# Side-chain changes in a nanobody against a CheW-like protein

The target is a bacterial CheW-like domain-containing protein.

Target sequence: MVEETDTPEGNRETPEEEYATPDLRACTFSVGERVYSVDMEYLRGVAELTEVVPLPLSPAYVEGIAPLRGSAVPVVNLAVLKETPEEKAPERWLIVLEVEREFLGIAVNEMPDLSEDYKGEFIDVPEFFETYRVR

Starting nanobody, numbered sequentially along its chain: EVQLVESGGGLVQPGGSLTLSCAASGFTILFMDLAWYRQAPGKKRELVAGIEFDGRTNYMDSVKGRFTISRDNAKNSVYLQMNSLRAEDTAVYYCAATEILPGGREYWGQGTLVTVSS

Predicted structure:
Amino acid sequence: MVEETDTPEGNRETPEEEYATPDLRACTFSVGERVYSVDMEYLRGVAELTEVVPLPLSPAYVEGIAPLRGSAVPVVNLAVLKETPEEKAPERWLIVLEVEREFLGIAVNEMPDLSEDYKGEFIDVPEFFETYRVR
Amino acid sequence: EVQLVESGGGLVQPGGSLTLSCAASGFTILFMDLAWYRQAPGKKRELVAGIEFDGRTNYMDSVKGRFTISRDNAKNSVYLQMNSLRAEDTAVYYCAATEILPGGREYWGQGTLVTVSS
Repeated sequence: MVEETDTPEGNRETPEEEYATPDLRACTFSVGERVYSVDMEYLRGVAELTEVVPLPLSPAYVEGIAPLRGSAVPVVNLAVLKETPEEKAPERWLIVLEVEREFLGIAVNEMPDLSEDYKGEFIDVPEFFETYRVR
Repeated sequence: EVQLVESGGGLVQPGGSLTLSCAASGFTILFMDLAWYRQAPGKKRELVAGIEFDGRTNYMDSVKGRFTISRDNAKNSVYLQMNSLRAEDTAVYYCAATEILPGGREYWGQGTLVTVSS
């Protein structure tokens, strides 16, 4: 193992500790008055949710498809799914999750955050995909 | 409006140090991969250092051990600590931010000049 004389503690610790991101592991967000978290491993992005193309005959918790950066991302309304009604905010965000190159988005009224710990109800993303994916 | 603004460039002697800063406004860097690029006169722009949204870093070989990239999500900023500077590090340095989404948008700063000379 090669170790730089002026690097190990300075570059490894000092710059990152001074300006570094905490050891983040969860994406945390609110829907209604409940807090949820997902493992950051599956987080693929967060974007403004500006357009949703409705899908006829989809379950009520599926708002439709969002065209996003050249992809089509199914949009899930977690408030409907969890039966915790919430009015859609004028500006909404889409939390884009990815499992094995498939995308699924959770629409939220407020920008999500990253955190060191899981908070609120943990959502098992692979299980969530298997249960609610749009085919 | 979306902006990345670099600062901290200047004239420095070989062996010296500089810290470059890049502040984002109009968007959050929280879900973006960040990088510093540089371009010397007559040369192609090259990636110097990157830091992913989860904090993982990468560096070009010639700067490893001398340069350190970092991010401060609370200040919406990314930094490049440059130590043991050499004449070959003379370039315009650019901050870039890329959405982590596939096909995601890419934003660039205007650049800050670093000159390493006696």

Each binding verdict here comes from a predicted interface score, and the structures too are computed rather than measured.

## Round 1: Leu101→Trp

With Leu101→Trp in the CDR3 loop, the nanobody is predicted to bind worse than the starting design, our first reference. Leu101 forms a backbone-to-backbone hydrogen bond with target Arg44 and rests against target Gly45, Leu68, Arg69 and Val96. The tryptophan variant has no reliable pose, perhaps because its rigid rings are too large for this spot. The reference stands.

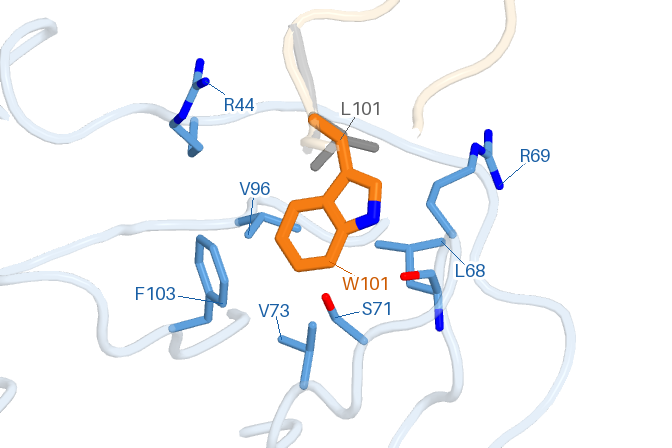
Leu101→Trp, laid onto the earlier pose near target Arg44, Leu68 and Val96, with the old side chain gray, the new one orange and target residues blue. Dashes in these pictures mark polar contacts in a single prediction; a bond that most other predictions lack is treated as absent in the text.

## Round 2: Leu30→Asn

Leu30→Asn, in CDR1, is superior by the score and gives a new reference. Leucine lies against target Leu114, whereas the polar asparagine meets target Met111. The pose also moves, and binder Leu101 leaves target Arg69. The gain may therefore owe more to how the whole nanobody sits than to a local preference for asparagine.

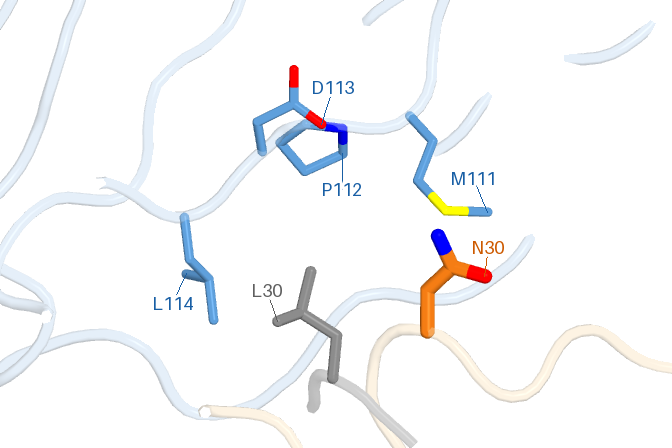
Leu30→Asn beside target Met111 and Leu114.

## Round 3: Arg105→Ser

The CDR3 change Arg105→Ser makes predicted binding far worse and is dropped. Arg105 lies against target Arg69, so removing one of these neighboring positive charges might look helpful, yet the serine variant cannot be placed with confidence. Arginines can stack despite their like charge, and that contact may be worth more than the repulsion costs.

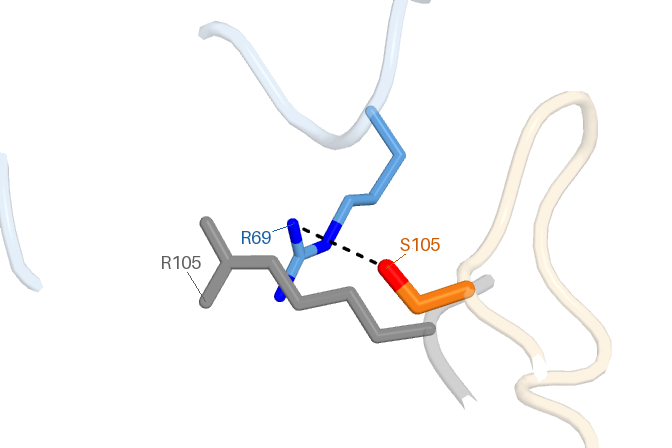
Arg105→Ser beside target Arg69.

## Round 4: Pro102→Gln

Pro102→Gln, also in CDR3, is inferior by the score, leaving the reference unchanged. Proline contacts target Arg44 and Phe103, while the glutamine variant finds no dependable pose. Proline offers a compact nonpolar ring and restricts the backbone, and a flexible polar residue plausibly gives up both advantages.

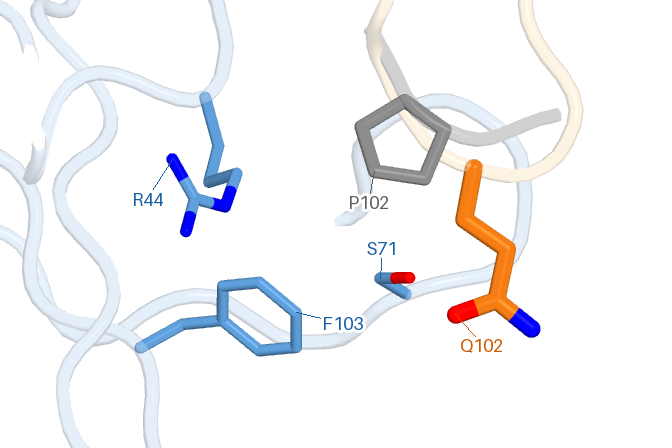
Pro102→Gln near target Arg44, Ser71 and Phe103.

## Round 5: Leu101→Met and Pro102→Leu

Together, Leu101→Met and Pro102→Leu give a design predicted to bind far worse. In the reference, Leu101 bonds to the backbone of target Arg44 and touches target Gly45 and Val96, while Pro102 meets target Arg44 and Phe103. The variant's placement is too uncertain to read new contacts. Both replacements are hydrophobic, which suggests that this loop also needs a particular shape. Neither is kept.

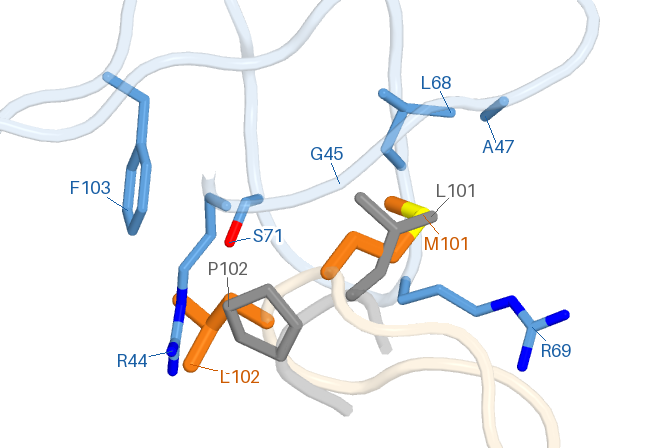
Leu101→Met and Pro102→Leu near target Arg44, Gly45 and Phe103.

## Round 6: Asp54→Leu and Thr57→Arg

In CDR2, the pair Asp54→Leu and Thr57→Arg is far inferior by the score and is discarded. Asp54 only grazes target Leu24 and Met40, and Thr57 just reaches target Tyr19, yet the variant has no trustworthy pose. Such light contacts do not explain so large a loss.

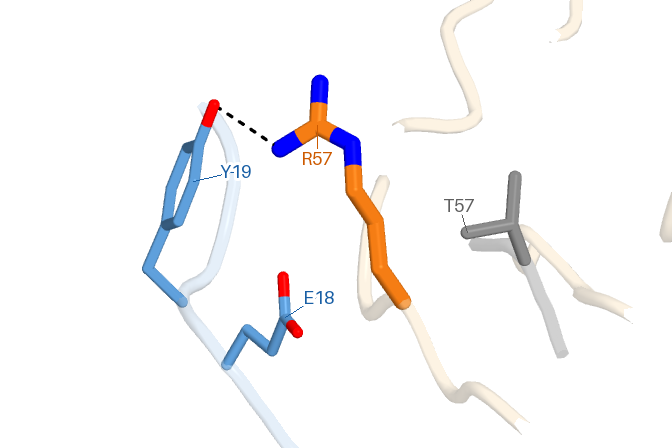
Thr57→Arg near target Glu18 and Tyr19.

## Round 7: Phe53→Met and Ile100→Arg

Combining Phe53→Met in CDR2 with Ile100→Arg in CDR3 yields a nanobody predicted to bind far better. Phe53 touches target Met40 and Leu114, and the more flexible methionine keeps only Met40. Ile100 sits against target Gly45, whereas Arg100 lies along target Arg44 and makes a backbone hydrogen bond to it.

The nanobody also resettles. Its Asp54 gains a backbone-to-backbone hydrogen bond with target Leu24 and its Pro102 reaches target Ser71, while its Asn30 and Phe31 let go of target Met111 and Leu43, respectively. The new hydrogen bonds may account for the gain, but neither change can be credited alone. Both join Asn30 in the reference.

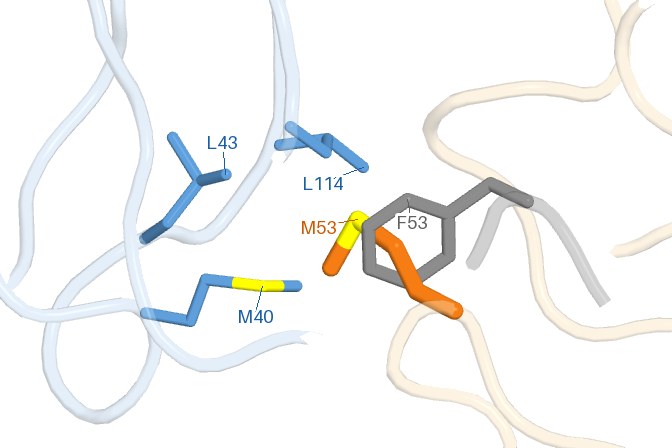
Phe53→Met near target Met40, Leu43 and Leu114.

## Round 8: Pro102→Asn and Arg105→Glu

By the score, Pro102→Asn with Arg105→Glu is far inferior, so the reference holds. Pro102 fits against target Leu68, Ser71 and Phe103, but asparagine merely brushes target Arg69. Glutamate might be expected to attract Arg69, yet unlike Arg105 it makes no lasting target contact. The pose shifts, breaking the salt bridge from binder Glu99 to Arg69 and the contact of binder Asp54 with target Met40. An opposite charge nearby does not guarantee a salt bridge.

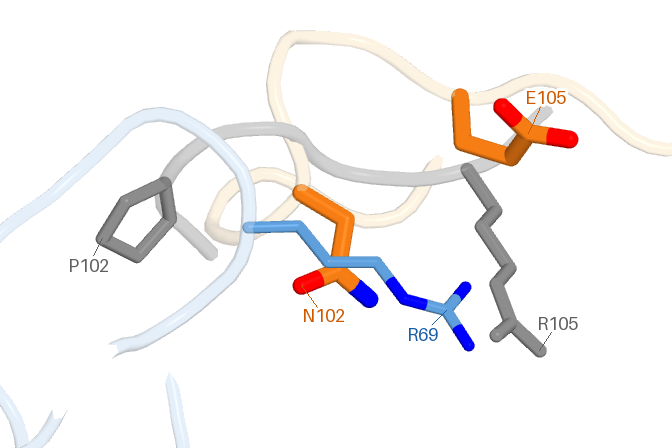
Pro102→Asn and Arg105→Glu near target Arg69, with the old binder laid onto the new pose.

## Round 9: Arg100→Ile and Arg105→Gln

Predicted binding is far worse with Arg100→Ile and Arg105→Gln, and both are set aside. Isoleucine still touches target Arg44 but lacks the hydrogen bond, and glutamine hardly reaches target Arg69, against which Arg105 rests. As the pose moves, binder Asp54 loses its backbone bond to target Leu24. The result fits a role for both arginines without separating their contributions.

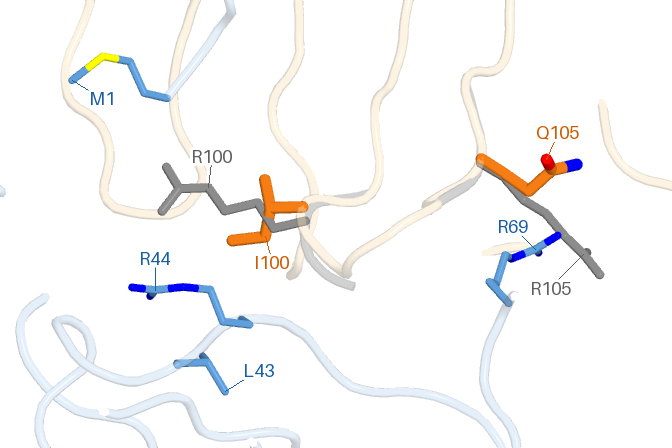
Arg100→Ile and Arg105→Gln near target Arg44 and Arg69, with the old binder laid onto the new pose.

## Round 10: Arg56→Phe and Glu99→Trp

The variant carrying Arg56→Phe in CDR2 and Glu99→Trp in CDR3 is far inferior by the score. Arg56 leans on target Pro22, which phenylalanine only skims. Trp99 cannot replace the salt bridge from Glu99 to target Arg69 and finds no stable partner. In the altered pose, binder Thr28 also leaves target Met111. The lost charge pair is a likely contributor, though it is not tested alone. The reference stays.

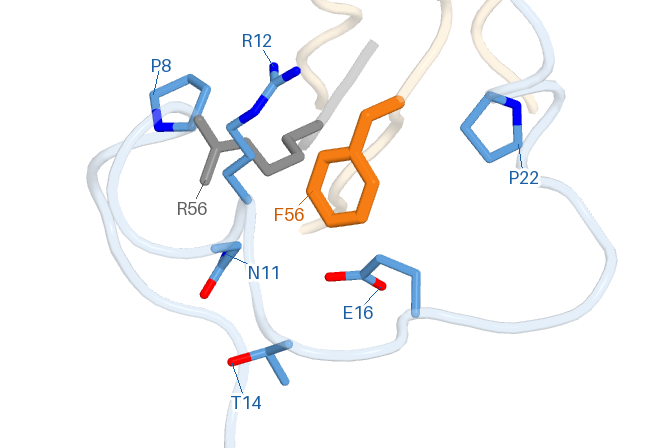
Arg56→Phe with target Pro22, Glu16 and Arg12.

## Round 11: Phe31→Leu

On its own, Phe31→Leu in CDR1 leaves the nanobody predicted to bind far worse. The phenylalanine ring spans a nonpolar patch made of target Val46, Met111, Pro112 and Leu114, of which leucine reaches only Val46 and Leu114. Binder Thr28 and Asp54 also lose their contacts with target Met111 and Met40, respectively. This patch seems to need a broad side chain as well as a hydrophobic one, and Phe31 is retained.

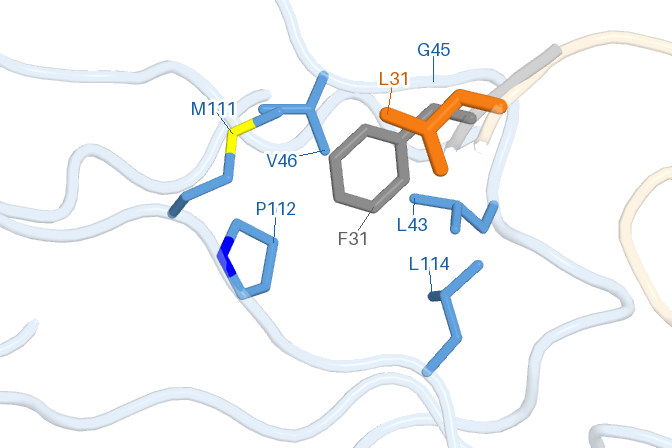
Phe31→Leu among target Val46, Met111, Pro112 and Leu114.

## Round 12: Asp54→Asn and Glu99→Asp

Asp54→Asn and Glu99→Asp leave the score about level. Asp54 touches target Pro22 and Met40 and pairs its backbone with those of target Asp23 and Leu24; asparagine preserves the Met40 contact and the Leu24 bond. The shorter Asp99 still forms the salt bridge to target Arg69.

Elsewhere, binder Phe31 gains target Leu43 and binder Leu101 gains target Arg69, while binder Thr28 loses target Met111 and binder Arg100 loses its hydrogen bond to target Arg44. These conservative changes appear to preserve the chemistry that matters, but they are not carried forward.

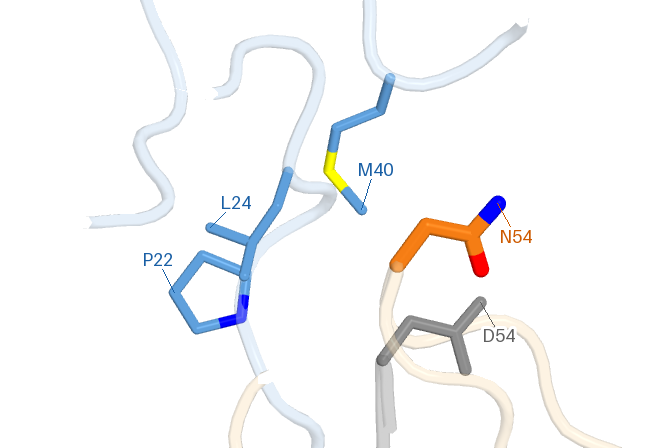
Asp54→Asn near target Pro22, Leu24 and Met40.

## Round 13: Asn30→Val and Leu101→Asn

With Asn30→Val and Leu101→Asn, the design is predicted to bind worse and is not adopted. Valine settles against target Leu114, which Asn30 now only grazes. Leu101 contacts target Gly45, Ala47, Leu68 and Val96. In a shifted pose, Asn101 keeps Gly45 and Val96 and hydrogen-bonds to the target backbone at Gly45 and Val46. Those bonds may not repay the lost nonpolar contact and the cost of taking an amide out of water, although the valine could also contribute.

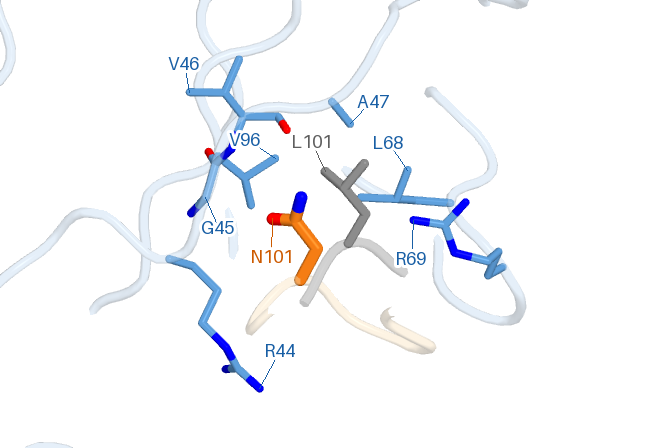
Leu101→Asn near target Gly45, Val46, Leu68 and Val96.

## Round 14: Asn30→Leu and Met32→Tyr

Predicted binding is essentially unchanged by Asn30→Leu and Met32→Tyr in CDR1. Leucine makes fuller contact with target Leu114 than asparagine does, while neither residue at position 32 engages the target consistently. Binder Leu101 picks up target Arg44 and binder Pro102 loses target Ser71, so gains and losses may cancel. The round 7 design remains the reference.

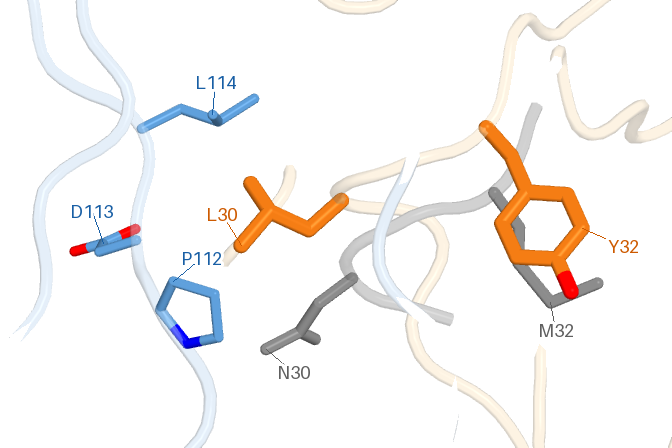
Asn30→Leu and Met32→Tyr with target Pro112, Asp113 and Leu114.

## Round 15: Phe31→Ile and Asp54→Asn

Phe31→Ile paired with Asp54→Asn is far inferior by the score and is rejected. In the reference, Phe31 covers the target patch around Val46 and Met111, and Asp54 bonds to the backbone of target Asp23 and Leu24. No convincing pose emerges for the variant. Since Asn54 is tolerated in round 12 and Leu31 is costly in round 11, losing the aromatic ring is the likelier cause.

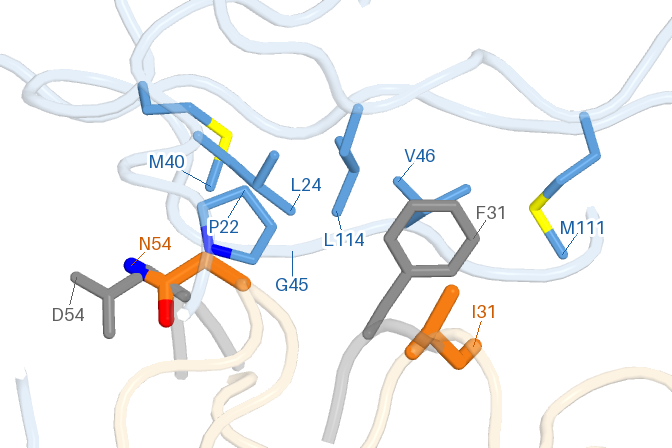
Phe31→Ile and Asp54→Asn near target Leu24, Met40, Val46 and Met111.

## Round 16: Asn30→Met and Arg56→Leu

Asn30→Met with Arg56→Leu is superior by the score, and both enter the reference. Methionine rests against target Leu114, where asparagine makes only glancing contact, and leucine takes over the arginine's contact with target Pro22. Nonpolar side chains plausibly suit these nonpolar partners, but the pose also shifts, and neither change is tested alone.

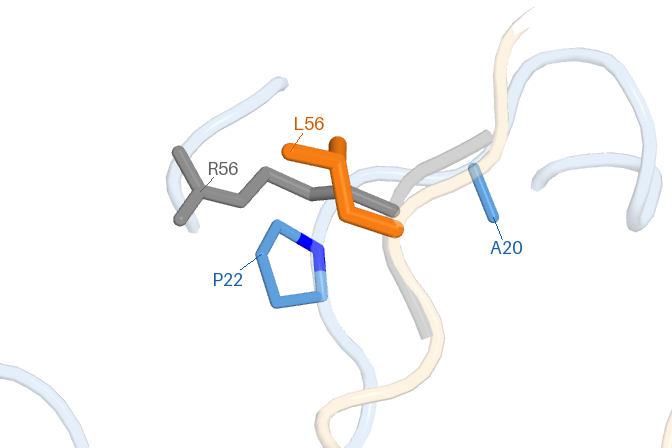
Arg56→Leu near target Ala20 and Pro22.

## What the target wants from a binder

The best design overall is that of round 16, which is predicted to bind far better than the start and has a confidently modelled interface. Its net changes are Leu30→Met, Phe53→Met, Arg56→Leu and Ile100→Arg.

Final sequence: EVQLVESGGGLVQPGGSLTLSCAASGFTIMFMDLAWYRQAPGKKRELVAGIEMDGLTNYMDSVKGRFTISRDNAKNSVYLQMNSLRAEDTAVYYCAATERLPGGREYWGQGTLVTVSS

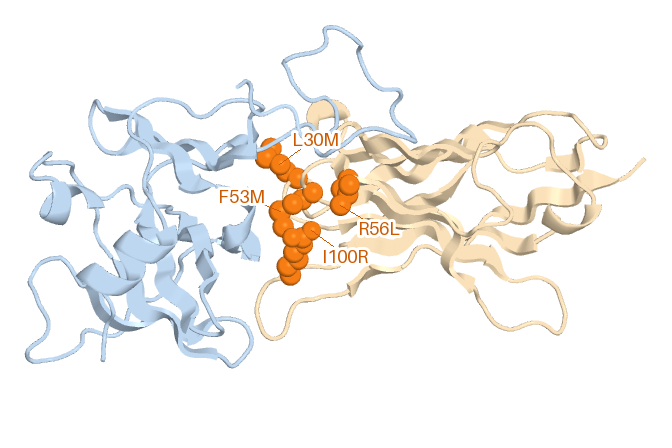
The whole final complex, with the target pale blue, the binder pale orange and the side chains that differ from the start as orange spheres.

In CDR1, the predictions favor a broad aromatic side chain, Phe31, over target Val46, Met111, Pro112 and Leu114. Binder position 30 is more permissive, and its preference seems to depend on the rest of the design. In CDR2, they favor Met53 against target Met40 and Leu56 against target Pro22, each supported only as part of a pair. Binder position 54 bonds to target Leu24 through its backbone and appears to accept aspartate or asparagine.

In CDR3, the favored arrangement places an acidic residue at 99 opposite target Arg69, with binder Arg105 alongside, and binder Arg100 along target Arg44. A medium-sized nonpolar Leu101 fits against target Gly45, Leu68 and Val96, and a compact Pro102 meets target Ser71 and Phe103.

The predictions argue against smaller aliphatic residues at binder position 31, very bulky or polar ones at 101, replacing Pro102, and giving up the salt bridge at 99. They also discourage removing Arg105 merely because it sits near a like charge: every variant lacking it is predicted to bind far worse.